Mutations in a minibinder designed against PurS

Target, the PurS subunit of phosphoribosylformylglycinamidine synthase from Clostridia: MFEARIYISLKKGILDLEGKTVKHGLKSLGYDQVEDVKTGKYLVLTLSTADRSAAEQAVEEMCEKLLVNKVMEEYTFELREVEE

Starting design, a minibinder of 77 residues: SKSRRERALDLVEALSSVTDYIVGRKELDPGAVLRFVALLEKFYRLFGEDEEIMREFGEELKRLQQRISDKIDELDQ

Modelled complex:
């Protein structure tokens, strides 16, 4: 069994409007030291696959088909074998 | 019955309307910004690889994003 940790962020050059909104909110609360806020998505998948190569391929396919907006986003992931 | 271009235009008009609302306020409405982001994500998911649609609407999408960014920067002053 594998655990996949997927880190999804905006591509370079795409404005992170949510991040700017969060920065605005923090500055309004008095945290003027905040220089930048970047947002992203963090997914943790548990895969019943026993083969590492199959797990890597499945994660890539899931990202390309559903989890990641290819036009706006990029991703990295880590796989580790887990018991059960 | 609606063409792909007409569907793309509908989304651009929705994005523009939300932009006008955000920019026209005295305070930032975070929920409206999140709505804009969700609509923009939907547009790119549906049409981001459509060369003709992106040629027609891509620059307008960039302008709408910049208007919101500029508004947030203004409010941070």
């Amino acid at each position: 069994m594998f655990e996949a940790r997927i880190y999804i962020s905006l591509k370079k050059g795409i404005l992170d409007l949510e991040g700017k909104t969060v920065k605005h909110g923090l500055k309004s609360l008095g945290y003027d030291q905040v220089e930048d806020v970047k947002t992203g998505k963090y997914l943790v998948l548990t895969l019943s696959t026993a083969d590492r190569s199959a797990a890597e391929q499945a994660v890539e396919e899931m990202c390309e088909k559903l989890l990641v907006n290819k036009v706006m986003e990029e991703y990295t992931f880590e796989l580790r074998e887990v018991e059960e | 019955s609606k063409s792909r271009r007409e569907r793309a235009l509908d989304l651009v008009e929705a994005l523009s309307s939300v932009t006008d609302y955000i920019v026209g306020r005295k305070e930032l409405d975070p929920g409206a910004v999140l709505r804009f982001v969700a609509l923009l994500e939907k547009f790119y998911r549906l049409f981001g690889e459509d060369e003709e649609i992106m040629r027609e609407f891509g620059e307008e999408l960039k302008r709408l994003q910049q208007r919101i960014s500029d508004k947030i920067d203004e409010l941070d002053q």

The site on the target comprises a helix bearing Leu17, Glu18, Lys20, Thr21 and His24, a loop bearing Asn69, Lys70, Val71 and Met72, and nearby Lys41 and Glu73. The binder meets it mainly through its second and third helices. All structures and binding outcomes described here are computed, not measured. Each variant is made from the best design so far and compared with it, and mutated positions are always the binder's.

Variant 1. Mutating serine 69 to aspartate ranks worse. In the third helix, Ser69 hydrogen-bonds to target Lys20 and packs against it. Aspartate forms a salt bridge instead and also touches target Leu15, while binder Glu41 loses contact with target Met72. Binder Asp73 already pairs with Lys20, so another buried or crowded charge may cost more than it returns.

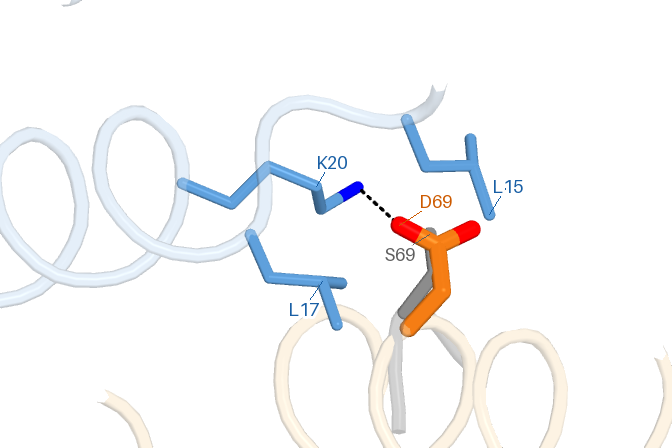
Serine 69 to aspartate near target Leu15, Leu17 and Lys20, with the old side chain gray, the new one orange and target residues blue. Here and below, any dashes link polar atoms that lie close in one sampled model; some don't hold up in repeat predictions, and the text doesn't count them.

Variant 2. With aspartate 76 to alanine, computed binding goes down. Near the end of the third helix, Asp76 hydrogen-bonds to target His24 and rests against it. Alanine has no polar group and only grazes the histidine, which probably explains the decline. Binder Ser69 also loses its hydrogen bond to target Lys20.

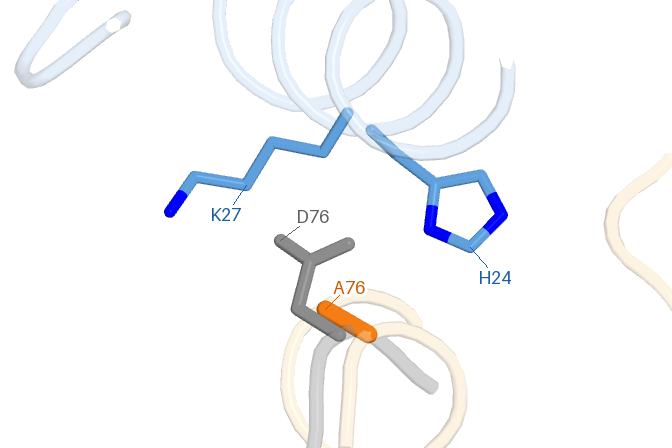
Aspartate 76 to alanine, with target His24 and Lys27.

Variant 3. Leucine 34 to tyrosine comes out ahead in the prediction. In the second helix, Leu34 lies against target Glu18. Tyrosine extends to target Thr21 as well, and binder Val37 now also meets Glu18. A broad ring with a polar tip plausibly suits this partly polar surface. Tyr34 is carried forward.

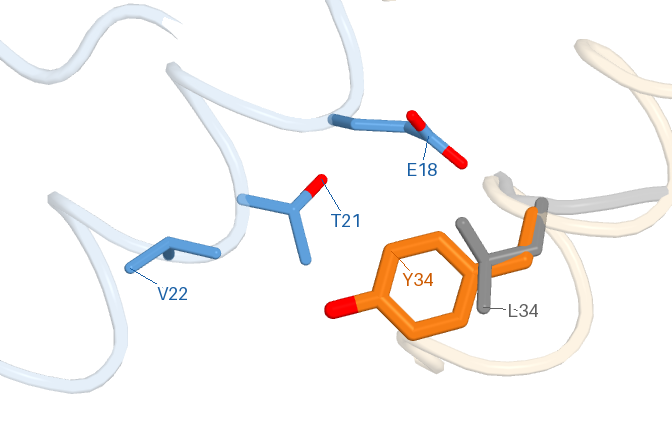
Leucine 34 to tyrosine, with target Glu18, Thr21 and Val22.

Variant 4. Isoleucine 72 to glutamate ranks far worse. Ile72, in the third helix, packs against target Lys20, whereas the variant cannot be placed reliably on the target. Lysine has a long hydrocarbon stem beneath its charged tip, and this position seems to need a nonpolar partner for that stem.

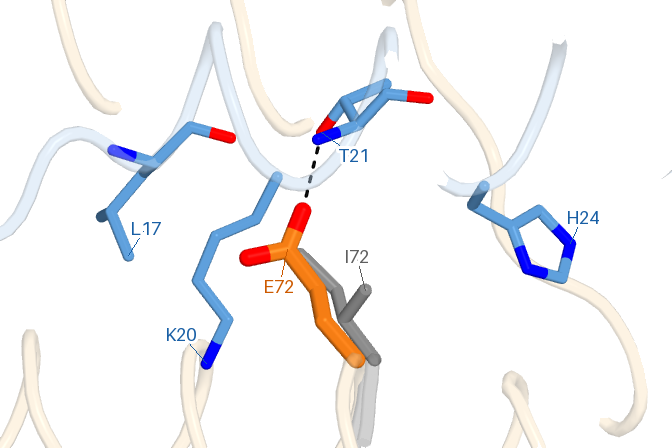
Isoleucine 72 to glutamate, with target Leu17, Lys20, Thr21 and His24.

Variant 5. Tyrosine 34 to asparagine together with aspartate 73 to glycine is expected to reduce affinity sharply. Asparagine leaves target Thr21 and scarcely reaches Glu18, while glycine gives up the salt bridge to target Lys20 and may loosen the third helix. Binder Glu49, Gln65 and Ser69 also lose their contacts with target Lys70, Leu17 and Lys20, respectively. Either mutation could be responsible.

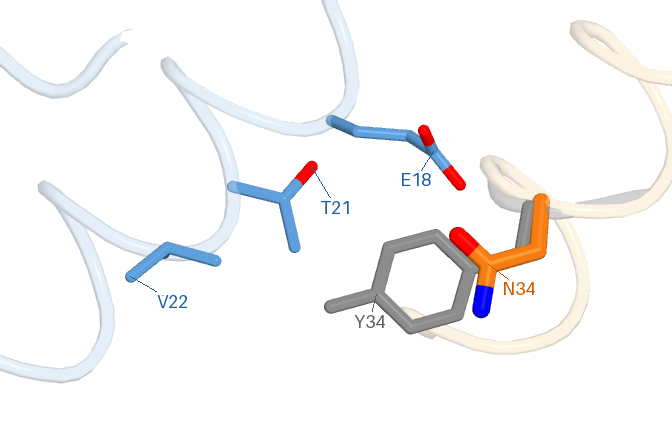
Tyrosine 34 to asparagine, with target Glu18, Thr21 and Val22.

Variant 6. Phenylalanine 36 to leucine, combined with arginine 45 to valine, falls far behind in the prediction, leaving no dependable model of the complex. Beforehand, Phe36 packs against target Leu17 and Arg45 just brushes target Asn69. Leucine may cover Leu17 less well, and valine is a poor helix former, but the effects cannot be separated.

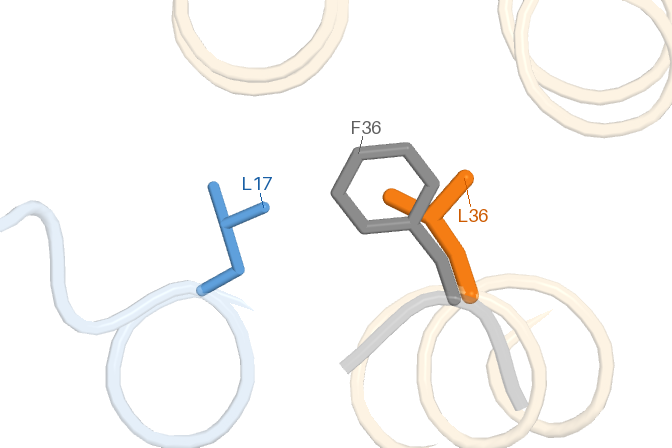
Phenylalanine 36 to leucine, with target Leu17.

Variant 7. Computed binding drops steeply with valine 33 to tyrosine plus tyrosine 44 to valine. Val33 sits against target Leu17, and Tyr44, further along the second helix, covers target Val71 and Met72. The variant's placement is uncertain. Crowding at one hydrophobic patch and a gap at the other are both plausible causes.

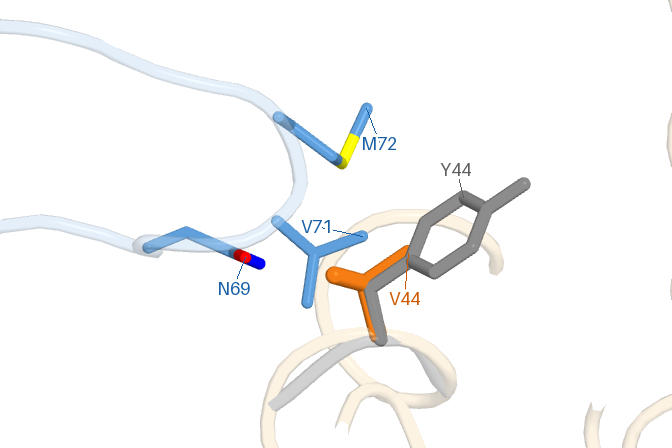
Tyrosine 44 to valine, with the variant laid onto the earlier design's pose beside target Asn69, Val71 and Met72.

Variant 8. Leucine 15 to methionine leaves the ranking about the same. Neither side chain at this first-helix position makes lasting contact with the target, and the two are similar in size and hydrophobicity. Leu15 stays.

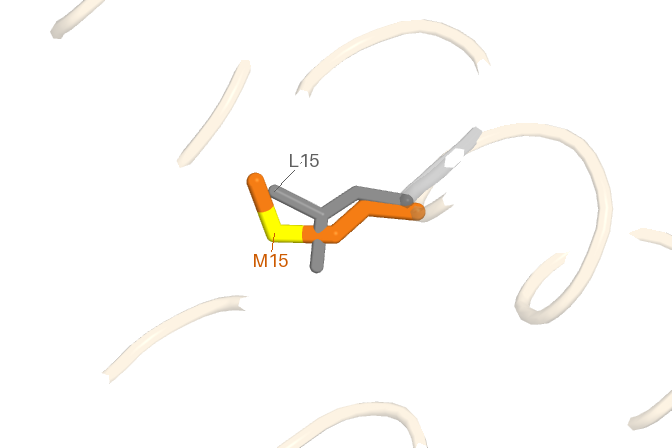
Leucine 15 to methionine, with no target residue close enough to be drawn.

Variant 9. Glutamate 41 to glutamine with phenylalanine 47 to alanine is expected to enhance affinity. Binder Glu41 forms a salt bridge with target Lys41 but lies close to the like charge of target Glu73. Glutamine gives up that bridge and gains hydrogen bonds to target Asn69 and Glu73, keeping the backbone hydrogen bond to Asn69 and the packing on Met72. Binder Arg45 now lies near target Lys41, another like charge. Position 47 has no steady target contact before or after. Relief of the repulsion from Glu73 is a likely benefit, though the mutations are not tested separately. Both are carried forward.

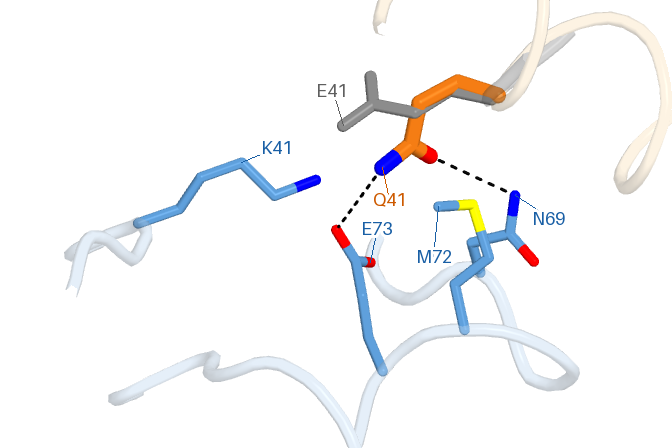
Glutamate 41 to glutamine, with target Lys41, Asn69, Met72 and Glu73.

Variant 10. Arginine 7 to glutamine with glutamine 41 to glutamate ranks worse. Glutamate recovers the salt bridge to target Lys41, but loses the amide's hydrogen bonds and again faces the charge of target Glu73. Position 7, in the first helix, stays off the interface. This supports a neutral amide at binder position 41 without isolating its effect.

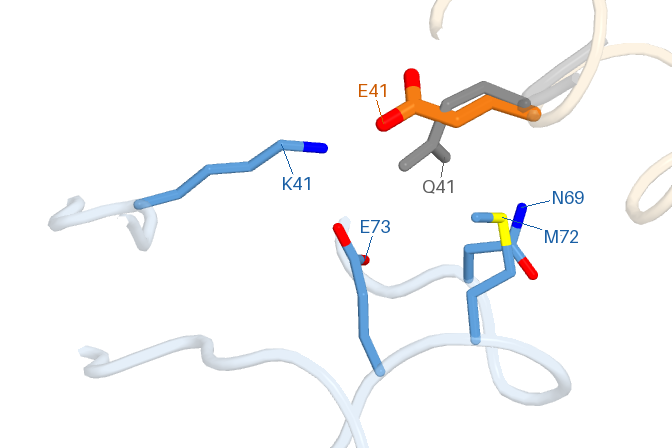
Glutamine 41 to glutamate, with target Lys41, Asn69, Met72 and Glu73.

Variant 11. For tyrosine 44 to methionine, computed binding goes down. Both side chains pack against target Val71 and Met72, so the contacts alone do not explain the result. A flat, rigid ring may cover this patch better than a flexible chain.

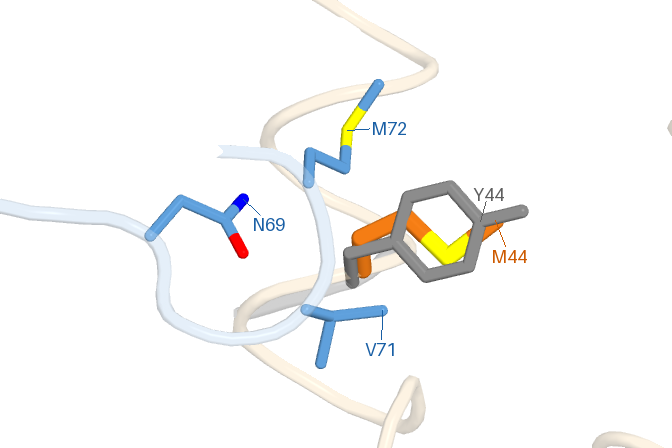
Tyrosine 44 to methionine, with target Asn69, Val71 and Met72.

Variant 12. Arginine 45 to leucine paired with aspartate 76 to threonine ranks much worse. Leucine still touches target Asn69 and removes the like charge near target Lys41, but it cannot make arginine's hydrogen bond to the backbone of target Leu66. Threonine keeps a hydrogen bond to target His24, while its packing shifts to Lys27. Binder Gln41 loses hydrogen bonds to target Asn69 and Glu73, as does binder Ser69 to Lys20. The pair appears to disturb polar contacts across the site.

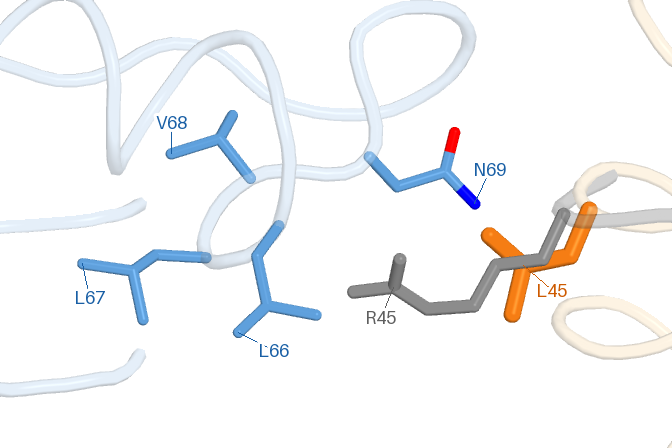
Arginine 45 to leucine, with target Leu66, Leu67, Val68 and Asn69.

Variant 13. Glutamate 49 to arginine with aspartate 73 to asparagine comes out behind in the prediction. Glu49, in the second helix, loses its salt bridge to target Lys70, and arginine only skims target Glu64, Lys70 and Val71. Asn73 retains a hydrogen bond to target Lys20 without the charge pairing, and binder Ser69 no longer bonds to that lysine. Either lost salt bridge could matter.

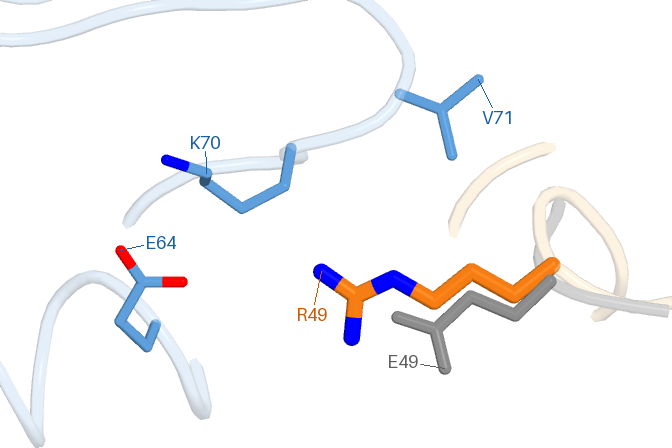
Glutamate 49 to arginine, with target Glu64, Lys70 and Val71.

Variant 14. Tyrosine 34 to leucine is expected to reduce affinity greatly. Leucine keeps target Glu18 but no longer reaches Thr21, and binder Val37 parts from Glu18. This reverses the contact changes of variant 3 and strengthens the inference that the ring's wider coverage matters.

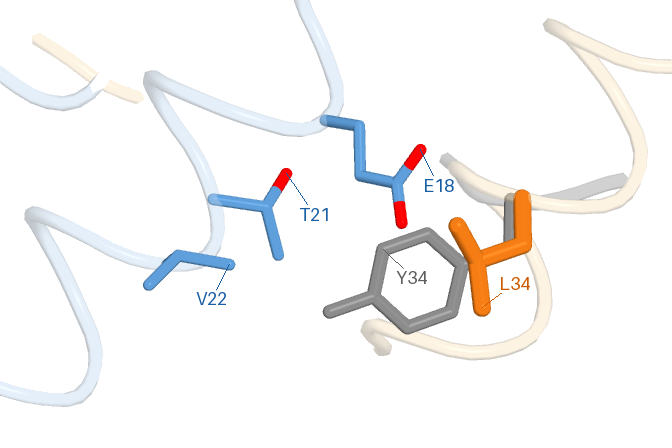
Tyrosine 34 to leucine, with target Glu18, Thr21 and Val22.

Variant 15. Phenylalanine 36 to tyrosine alongside leucine 40 to methionine lowers computed binding substantially. Tyrosine still packs against target Leu17, but brings a hydroxyl to a hydrophobic contact. Met40 hardly reaches target Met72, which Leu40 packs against, and binder Gln41 loses a hydrogen bond to target Asn69. At least one of these modest-looking swaps seems to fit poorly.

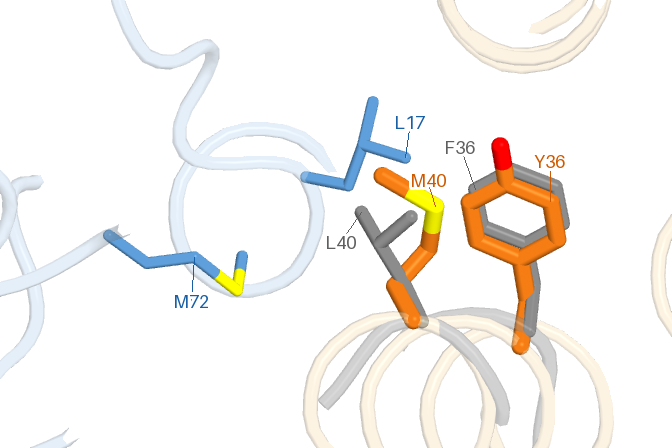
Phenylalanine 36 to tyrosine and leucine 40 to methionine, with target Leu17 and Met72.

Variant 16. Glutamate 49 to isoleucine ranks far worse. The salt bridge to target Lys70 disappears, isoleucine finds no lasting partner, and binder Gln41 loses a hydrogen bond to target Asn69. An acidic side chain here probably helps hold the binder against the target loop.

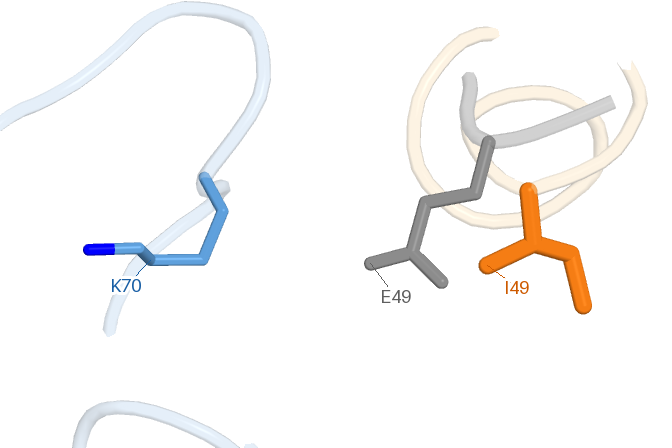
Glutamate 49 to isoleucine, with target Lys70.

Variant 17. Glutamate 49 to valine with aspartate 76 to arginine lands far behind in the prediction, and no trustworthy binding arrangement emerges. The mutations remove the acidic partners of target Lys70 and His24. The outcome agrees with earlier losses at both positions, though neither mutation's share is known.

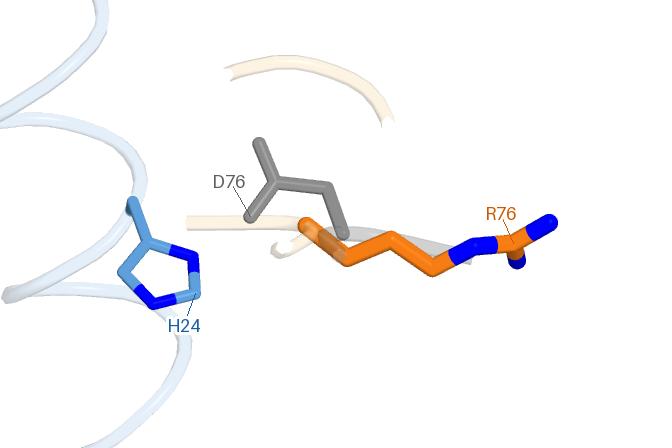
Aspartate 76 to arginine, with the variant laid onto the earlier design's pose beside target His24.

Variant 18. With leucine 61 to alanine, computed binding goes up. Neither residue at this third-helix position touches the target steadily, but binder Met54 now packs against target Val71. The effect is presumably indirect, with the smaller side chain perhaps letting the helices settle differently. Ala61 is carried forward.

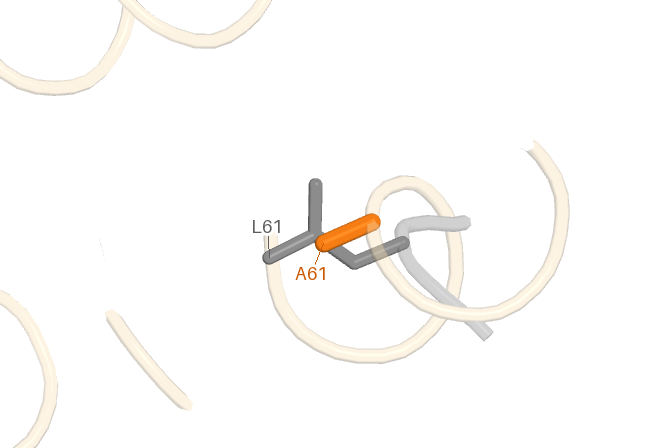
Leucine 61 to alanine, with no target residue close enough to be drawn.

The best design overall is variant 18, which differs from the start by Tyr34, Gln41, Ala47 and Ala61. It ranks far better than the starting design, and its interface is predicted with confidence.

Final design: SKSRRERALDLVEALSSVTDYIVGRKELDPGAVYRFVALLQKFYRLAGEDEEIMREFGEEAKRLQQRISDKIDELDQ

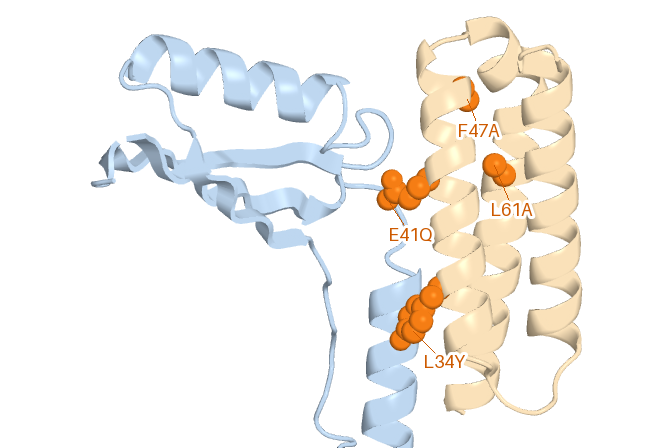
The final complex, with the target pale blue, the binder pale orange and side chains that differ from the start as orange spheres.

Along the target helix, the predictions favor nonpolar cover for Leu17, supplied by binder Val33, Phe36 and Ile68, and a tyrosine at binder position 34 spanning target Glu18 and Thr21. Target Lys20 is best served by a mixed set of hydrophobic Ile72, small polar Ser69 and acidic Asp73. Target His24 favors a hydrogen-bonding partner such as binder Asp76.

At the target loop, the predictions favor binder Leu40 against Met72, an aromatic ring at position 44 over Val71 and Met72, and a neutral amide at position 41 bonding to Asn69 and Glu73. Binder Arg45 reaches the backbone of target Leu66. Glutamate is preferred at binder position 49, although its salt bridge to target Lys70 is not among the final model's contacts. The evidence for positions 33, 36, 40, 41, 45 and 73 comes only from paired mutations.

The predictions disfavor adding acids around target Lys20, placing one beside target Glu73, replacing the binder's interface tyrosines with smaller side chains, and trading Glu49 or Asp76 for nonpolar residues.